# Fitting a minibinder to an archaeal ubiquitin-like domain

An exposed strand edge beside a helix, both rich in acidic residues, poses an awkward chemical problem. Water already satisfies the backbone groups and carboxylates, and a binder must compensate for whatever water it displaces. The target here, a ubiquitin-like domain-containing protein from Archaea, presented such a site.

Target sequence: MPFRVKVRNAESGSTVDMELEQENTVEEIIEGAAGYWEKDAGAYVIRRGKKLLRGQQTVSEAGIQNNDELELIPDPEGGFSGPPY

Starting binder sequence: SRYRAFFINAEPPGGKARFYNAAYDKESGLLYLFDLKGNLVKIYDLGITSDDYDDVRKEIRKAMKGFSLVYAIVEDKDRVEAIISLAERARAQ

Structure prediction before any mutation:
């Protein structure tokens, strides 16, 4: 049975269907989606509704369901907040 | 089209993600894997000639045993055509 989600690139509005297993991690989704759109995965997170998802939690642990719509968005924390000197 | 284009994020245990553009040839049952620079990395004989992409993904999982796989379905026409062109070149060799 396919486990499939739709990921929207928040910056372009484009979408891609991604096929997952329960053991895949949120980081793997971010890496795959960012890689697909040729972006730096470290700059992005997944939004699922009101929740921001990142890190090594599995699809199952994150509560990601078949046919969910997810967004790849720039990380609100920016990954780096210090000014260059 | 005789080919189905995939993007594959493949992660070995304890390793870094590897990205491939892949073309599955429905007529031969061959899966061509290319790196993002367009180099042919590997050809897998999946042993099926199916239009059922659930069956194809099961065979890919067997062929790439040991990787954690995430697939993206390539829908951008220019990107699909680029991947197919690479597969056609590889087949002609």
């Amino acid at each position: 049975m396919p486990f499939r989600v739709k990921v929207r690139n928040a910056e372009s509005g484009s979408t891609v269907d991604m096929e997952l297993e329960q053991e895949n991690t949120v980081e793997e989704i971010i890496e795959g989606a960012a890689g697909y759109w040729e972006k730096d995965a470290g700059a992005y997170v997944i939004r699922r509704g009101k929740k921001l998802l990142r890190g090594q939690q599995t699809v199952s642990e994150a509560g990601i369901q078949n046919n969910d719509e997810l967004e790849l968005i720039p990380d609100p924390e920016g990954g780096f907040s210090g000014p260059p000197y | 089209s005789r080919y189905r284009a995939f993007f594959i994020n493949a992660e070995p245990p304890g390793g870094k993600a590897r990205f491939y553009n892949a073309a599955y040839d429905k007529e031969s049952g061959l899966l061509y894997l290319f790196d993002l620079k367009g180099n042919l990395v590997k050809i897998y004989d999946l042993g099926i000639t199916s239009d059922d992409y659930d069956d194809v993904r099961k065979e890919i999982r067997k062929a790439m045993k040991g990787f954690s796989l995430v697939y993206a379905i390539v829908e951008d026409k220019d990107r699909v055509e680029a991947i197919i062109s690479l597969a056609e070149r590889a087949r002609a060799q």

In the starting complex, the binder's fifth strand paired with the target's backbone at Asp17 and Glu19. Its first two strands faced the target helix carrying Glu28, Glu31 and Tyr36, while its first helix lay near target Pro2, Glu19 and Glu21.

Every structure and outcome described here was predicted computationally, and binding was never measured. Each round made one change to the parent, meaning the best design up to that point.

## Round 1: Tyr71Ile

With Tyr71Ile, in the binder's fifth strand, predicted affinity rose sharply. Both residues made a backbone hydrogen bond to target Glu19, but only tyrosine also leaned on that residue. Binder Val70 and Ala72 now reached target Met18, and binder Arg61 bonded to the backbone of Glu19. Meanwhile, binder Phe7 lost contact with target Gly32, and Ala72 with target Tyr36. Removing the bulky ring probably let the paired strands settle together more closely. This variant became the parent.

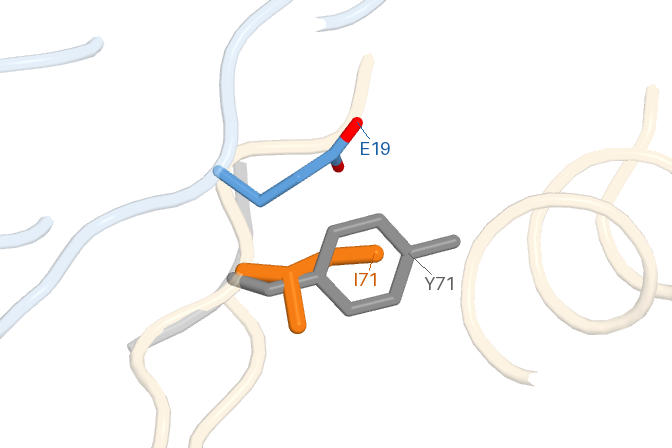
Tyr71Ile beside target Glu19, with the old side chain in gray, the new one in orange and the target in blue. Dashes in these pictures mark polar contacts in a single prediction; the text counts only contacts that most of the models share.

## Round 2: Phe7Val

Phe7Val, in the binder's first strand, ranked far worse than the parent. Phenylalanine had covered target Gly35 and Tyr36, whereas valine reached only Tyr36. Binder Ala72 regained contact with Tyr36, but binder Asn9 lost its hydrogen bond to the backbone of target Glu28. Glycine leaves a shallow space on a helix surface, which valine was probably too short to fill. Phe7 stayed.

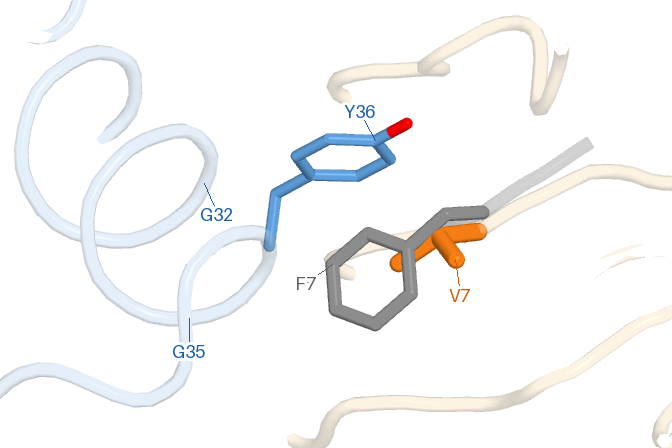
Phe7Val with target Gly32, Gly35 and Tyr36.

## Round 3: Asn9Lys

Asn9Lys, also in the first strand, left predicted affinity about level. Lysine kept the contact with target Gly32 and traded a hydrogen bond to the backbone of target Glu28 for salt bridges to Glu28 and Glu31. Binder Phe19 no longer touched Glu31. The new charge pairs may only have repaid those losses, and the change was not kept.

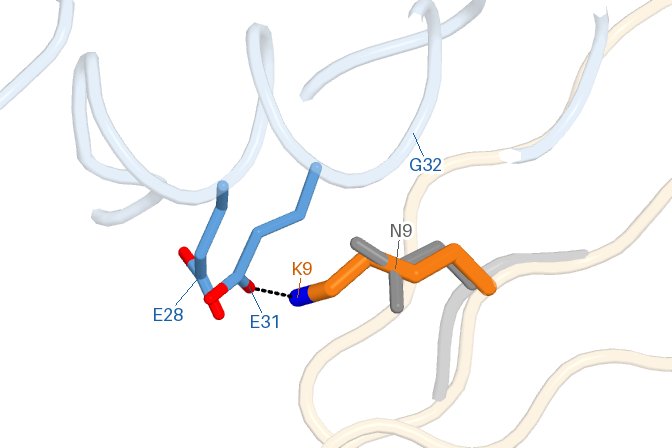
Asn9Lys with target Glu28, Glu31 and Gly32.

## Round 4: Ile73Trp

Ile73Trp, in the fifth strand, made the design much less likely to bind, by the model. Like isoleucine, tryptophan rested against target Arg4 and Asp17 and made a backbone hydrogen bond to Asp17, so the contacts did not explain the drop. The large indole may have been hard to accommodate along the paired strands. The parent kept Ile73.

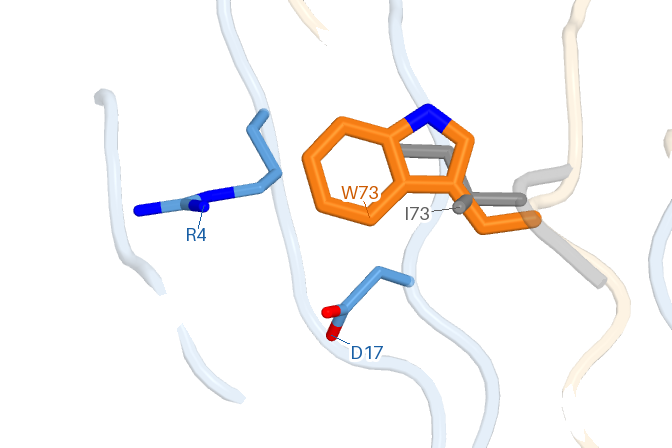
Ile73Trp beside target Arg4 and Asp17.

## Round 5: Glu11Arg

Glu11Arg, in the binder's first strand, ranked better. Glutamate had placed a negative charge near target Glu28 and Glu31. Arginine instead formed salt bridges with target Glu27 and Glu31, and binder Asn9 gained a hydrogen bond to Glu31. Replacing repulsion with attraction was the likely benefit, although a charge reversal cannot separate the two effects. The change was carried forward alongside Ile71.

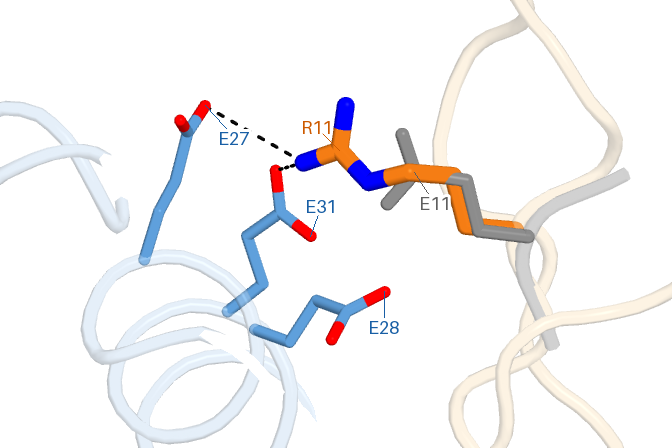
Glu11Arg with target Glu27, Glu28 and Glu31.

## Round 6: Arg57Ile

After Arg57Ile, in the binder's first helix, predicted affinity rose. Isoleucine stayed in contact with target Glu19 but gave up arginine's salt bridges to Glu19 and Glu21, and binder Ile73 stopped packing against target Asp17. These losses did not explain an improvement. Possibly the bridges were dispensable because binder Arg61 also served these glutamates, while a compact, uncharged residue better suited a spot near target Arg4. Ile57 joined the parent.

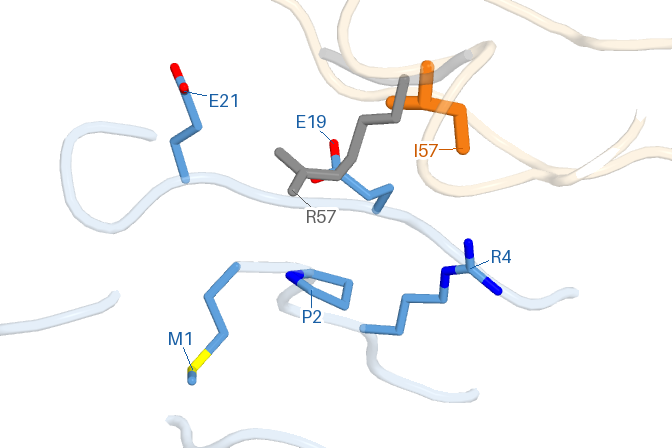
Arg57Ile among target Met1, Pro2, Arg4, Glu19 and Glu21.

## Round 7: Ile73Leu

Ile73Leu, in the fifth strand, ranked about the same as the parent. Leucine preserved the contact with target Arg4 and the backbone hydrogen bond to target Asp17, and added some packing against Asp17. Taken with the tryptophan result, this suggested that the size of the side chain mattered more here than its branching. Isoleucine was retained.

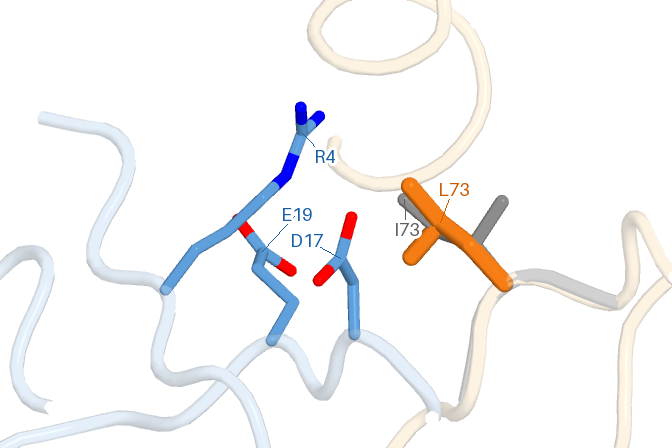
Ile73Leu with target Arg4, Asp17 and Glu19.

## Round 8: Arg79Lys

Arg79Lys, in the binder's second helix, had little effect on predicted affinity. Both residues lay against target Tyr36 and hydrogen-bonded to its backbone, and binder Val74 now packed there too. One long, positively charged hydrogen-bond donor apparently stood in for another. The parent was unchanged.

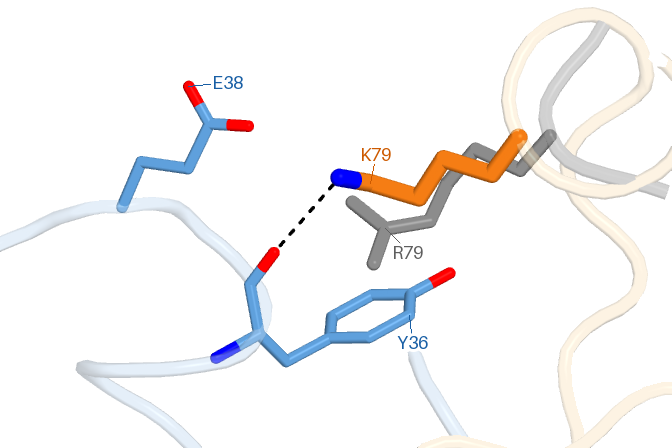
Arg79Lys near target Tyr36 and Glu38.

## Round 9: Arg79Asp

Arg79Asp reversed the charge at the same position, and the model found the design about as likely to bind. Aspartate still touched target Tyr36 and hydrogen-bonded to it, though no longer to its backbone. Binder Val74 again gained contact with Tyr36. Since arginine, lysine and aspartate fared alike, charge seemed unimportant here. Arg79 remained.

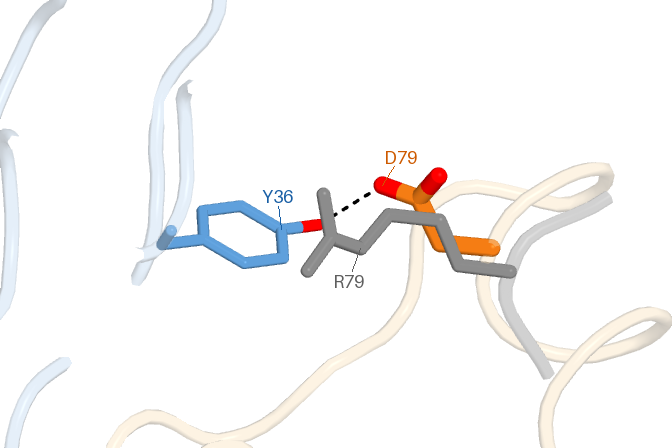
Arg79Asp beside target Tyr36.

## Round 10: Ala17Gly

With Ala17Gly, in a binder loop, the ranking held steady. Alanine had only grazed target Glu31, and glycine made no lasting contact. Binder Asn9 lost its hydrogen bond to Glu31, while binder Ile73 regained packing against target Asp17. The methyl group appeared to contribute little, and the change was not adopted.

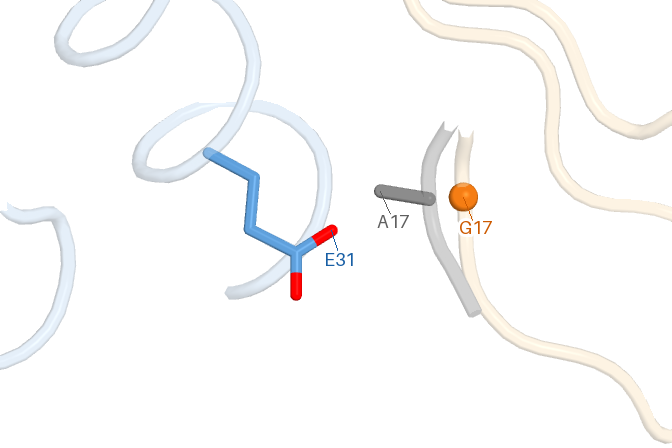
Ala17Gly near target Glu31.

## Round 11: Arg61Lys

Arg61Lys, in the binder's first helix, left predicted affinity essentially unchanged. Lysine maintained the salt bridges to target Glu19 and Glu21 but lacked arginine's hydrogen bond to the Glu19 backbone. Binder Val70 also lost touch with target Asn24. The positive charge therefore seemed more important than arginine's particular hydrogen bonding. The parent kept Arg61.

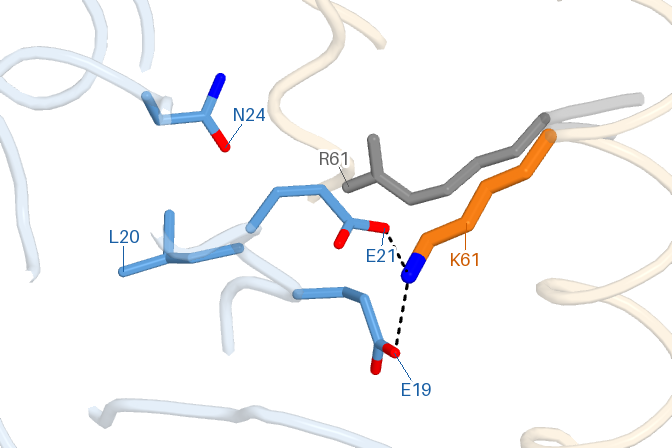
Arg61Lys with target Glu19, Leu20, Glu21 and Asn24.

## Round 12: Leu69Asn

Leu69Asn, in the fifth strand, ranked far worse. Leucine's backbone had hydrogen-bonded to target Asn24. Asparagine bonded to target Glu28 instead, and the binder shifted on the target, bringing its Ile71 against Glu28. Binder Asn9 lost its hydrogen bonds to target Glu28 and Glu31, and binder Arg11 its salt bridge to target Glu27. The new polar group may have favored a placement that suited the rest of the interface poorly. Leu69 stayed.

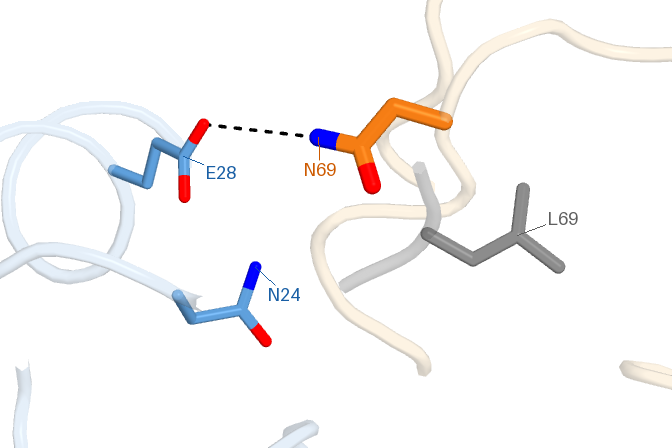
Leu69Asn with target Asn24 and Glu28, the old binder superimposed on the new pose.

## Round 13: Ala87Ile

Ala87Ile, in the binder's second helix, made predicted binding neither more nor less likely. Neither residue engaged the target consistently, although binder Phe19 lost its contact with target Gly35. Extra bulk seemed to be tolerated away from the interface, but it offered no advantage and was not kept.

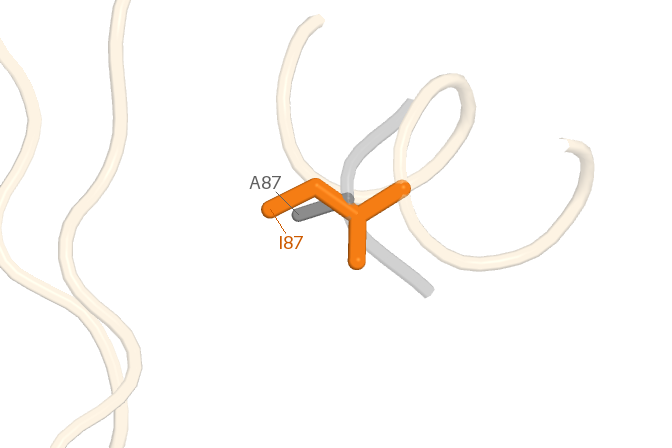
Ala87Ile, with no target residue near enough to be shown.

## Round 14: Asp76Leu

With Asp76Leu, in the loop after the binder's fifth strand, predicted affinity fell. Aspartate had merely brushed target Tyr36 and leucine made no stable contact, so the interface offered little explanation. Aspartate often stabilizes turns and the starts of helices, and leucine may have disturbed such a role within the binder. The parent retained Asp76.

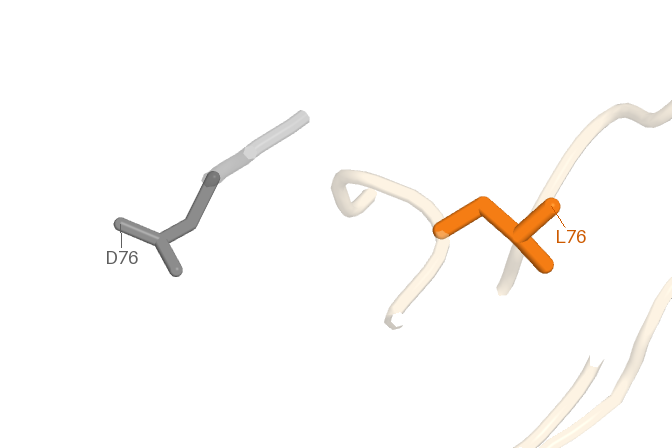
Asp76Leu, with the old binder superimposed on the new pose and no target residue close enough to draw.

## Round 15: Ile60Phe

Ile60Phe, in the binder's first helix, ranked level with the parent. Although it neighbored binder Arg61, this position made no persistent target contact with either side chain. Adjacent residues in a helix point in quite different directions, which may be why the swap mattered so little. Ile60 remained.

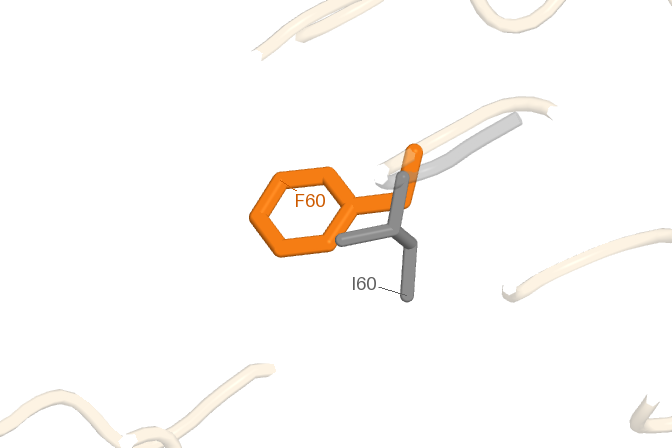
Ile60Phe, with no target residue within drawing range.

## Round 16: Ile71Tyr

Ile71Tyr restored the starting residue in the fifth strand, and predicted affinity fell steeply. The backbone bond to target Glu19 survived, the ring again leaned on that residue, and binder Ala72 returned to target Tyr36. However, binder Val70 and Ala72 lost target Met18, and binder Arg61 lost its bond to the Glu19 backbone. This mirrored round 1, supporting the inference that tyrosine kept its neighbors from seating well. Ile71 was kept.

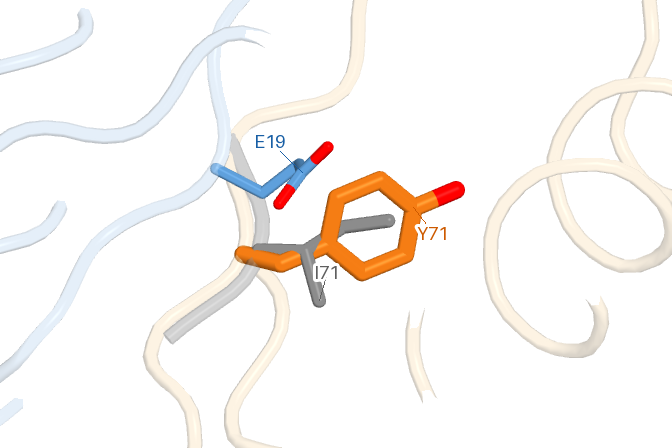
Ile71Tyr beside target Glu19.

## Round 17: Asn9Arg

Asn9Arg, in the first strand, did not appreciably alter the ranking. Arginine replaced asparagine's hydrogen bonds with salt bridges to target Glu28 and Glu31. Binder Arg11 then switched from target Glu27 and Glu31 to Glu28, and binder Val70 lost contact with target Asn24. As with lysine here, the added charge seemed to rearrange interactions without a net gain. Asn9 stayed.

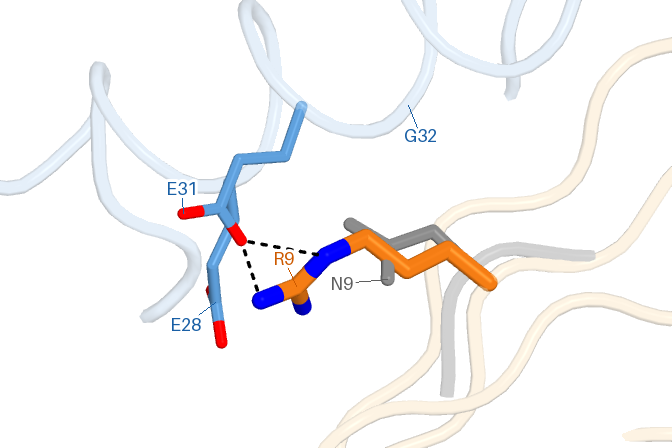
Asn9Arg with target Glu28, Glu31 and Gly32.

## Round 18: Val74Phe

Val74Phe, at the end of the fifth strand, made binding less likely, by the model. Valine had scarcely reached target Tyr36, whereas phenylalanine packed against it. The backbone of binder Glu75 also bonded to Tyr36, and binder Phe7 gained target Gly32. These added contacts did not account for the decline, though fitting the ring may have strained the binder. The change was set aside.

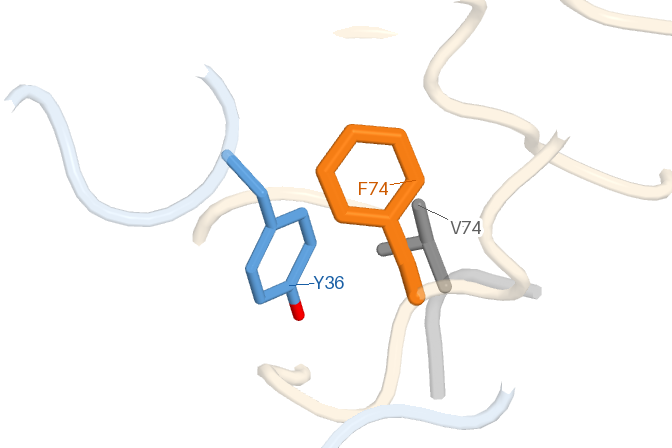
Val74Phe beside target Tyr36.

## Round 19: Arg61Glu

Arg61Glu, in the binder's first helix, ranked far worse. Arginine's salt bridges to target Glu19 and Glu21 vanished, along with its backbone hydrogen bond, leaving a carboxylate close to both acids. Farther away, binder Arg11 gained a bridge to target Glu28, while binder Asn9 and Val70 lost target Glu31 and Asn24, respectively. Because lysine had been tolerated, charge reversal was the likely cause. Arg61 was retained.

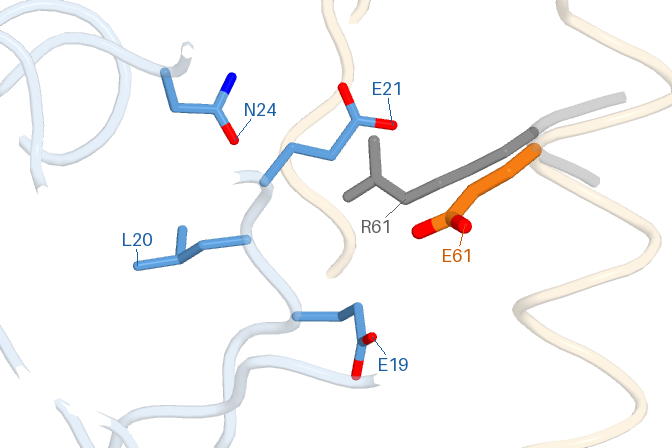
Arg61Glu with target Glu19, Leu20, Glu21 and Asn24.

## The final design

The best design carried Tyr71Ile, Glu11Arg and Arg57Ile. It ranked far better than the start, and its interface was predicted with confidence.

Final binder sequence: SRYRAFFINARPPGGKARFYNAAYDKESGLLYLFDLKGNLVKIYDLGITSDDYDDVIKEIRKAMKGFSLVIAIVEDKDRVEAIISLAERARAQ

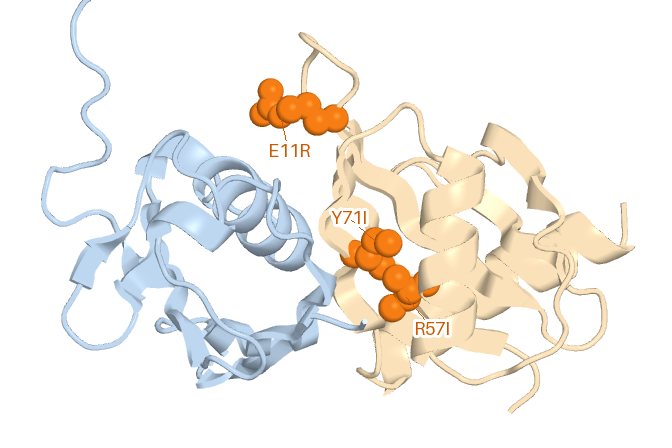
The whole final complex, with the target in pale blue, the binder in pale orange and the side chains that differ from the start as orange spheres.

## What this target wants from a binder

The predictions favored a strand paired closely with the target's edge, with backbone hydrogen bonds from binder positions 71 and 73 to target Glu19 and Asp17. Medium aliphatic side chains suited these positions: isoleucine at 71, and isoleucine or leucine at 73. Binder Val70 and Ala72 met target Met18, while binder Ser68 and the backbone of Leu69 bonded to target Asn24.

Around that strand, the model preferred a positive charge at binder position 61, facing target Glu19 and Glu21, and arginine at 11, facing target Glu27 and Glu31. It also favored the broad ring of binder Phe7 over target Gly35 and Tyr36. Positive charge did not help everywhere on this acidic surface: isoleucine outranked arginine at binder position 57, asparagine matched basic residues at 9, and position 79 accepted either charge.

The predictions argued against aromatic bulk at binder positions 71, 73 and 74, acids at 11 and 61, a small side chain at 7, asparagine at 69 and leucine at 76. Extra contacts alone were a poor guide, so each change was best judged together with its effect on the neighboring residues.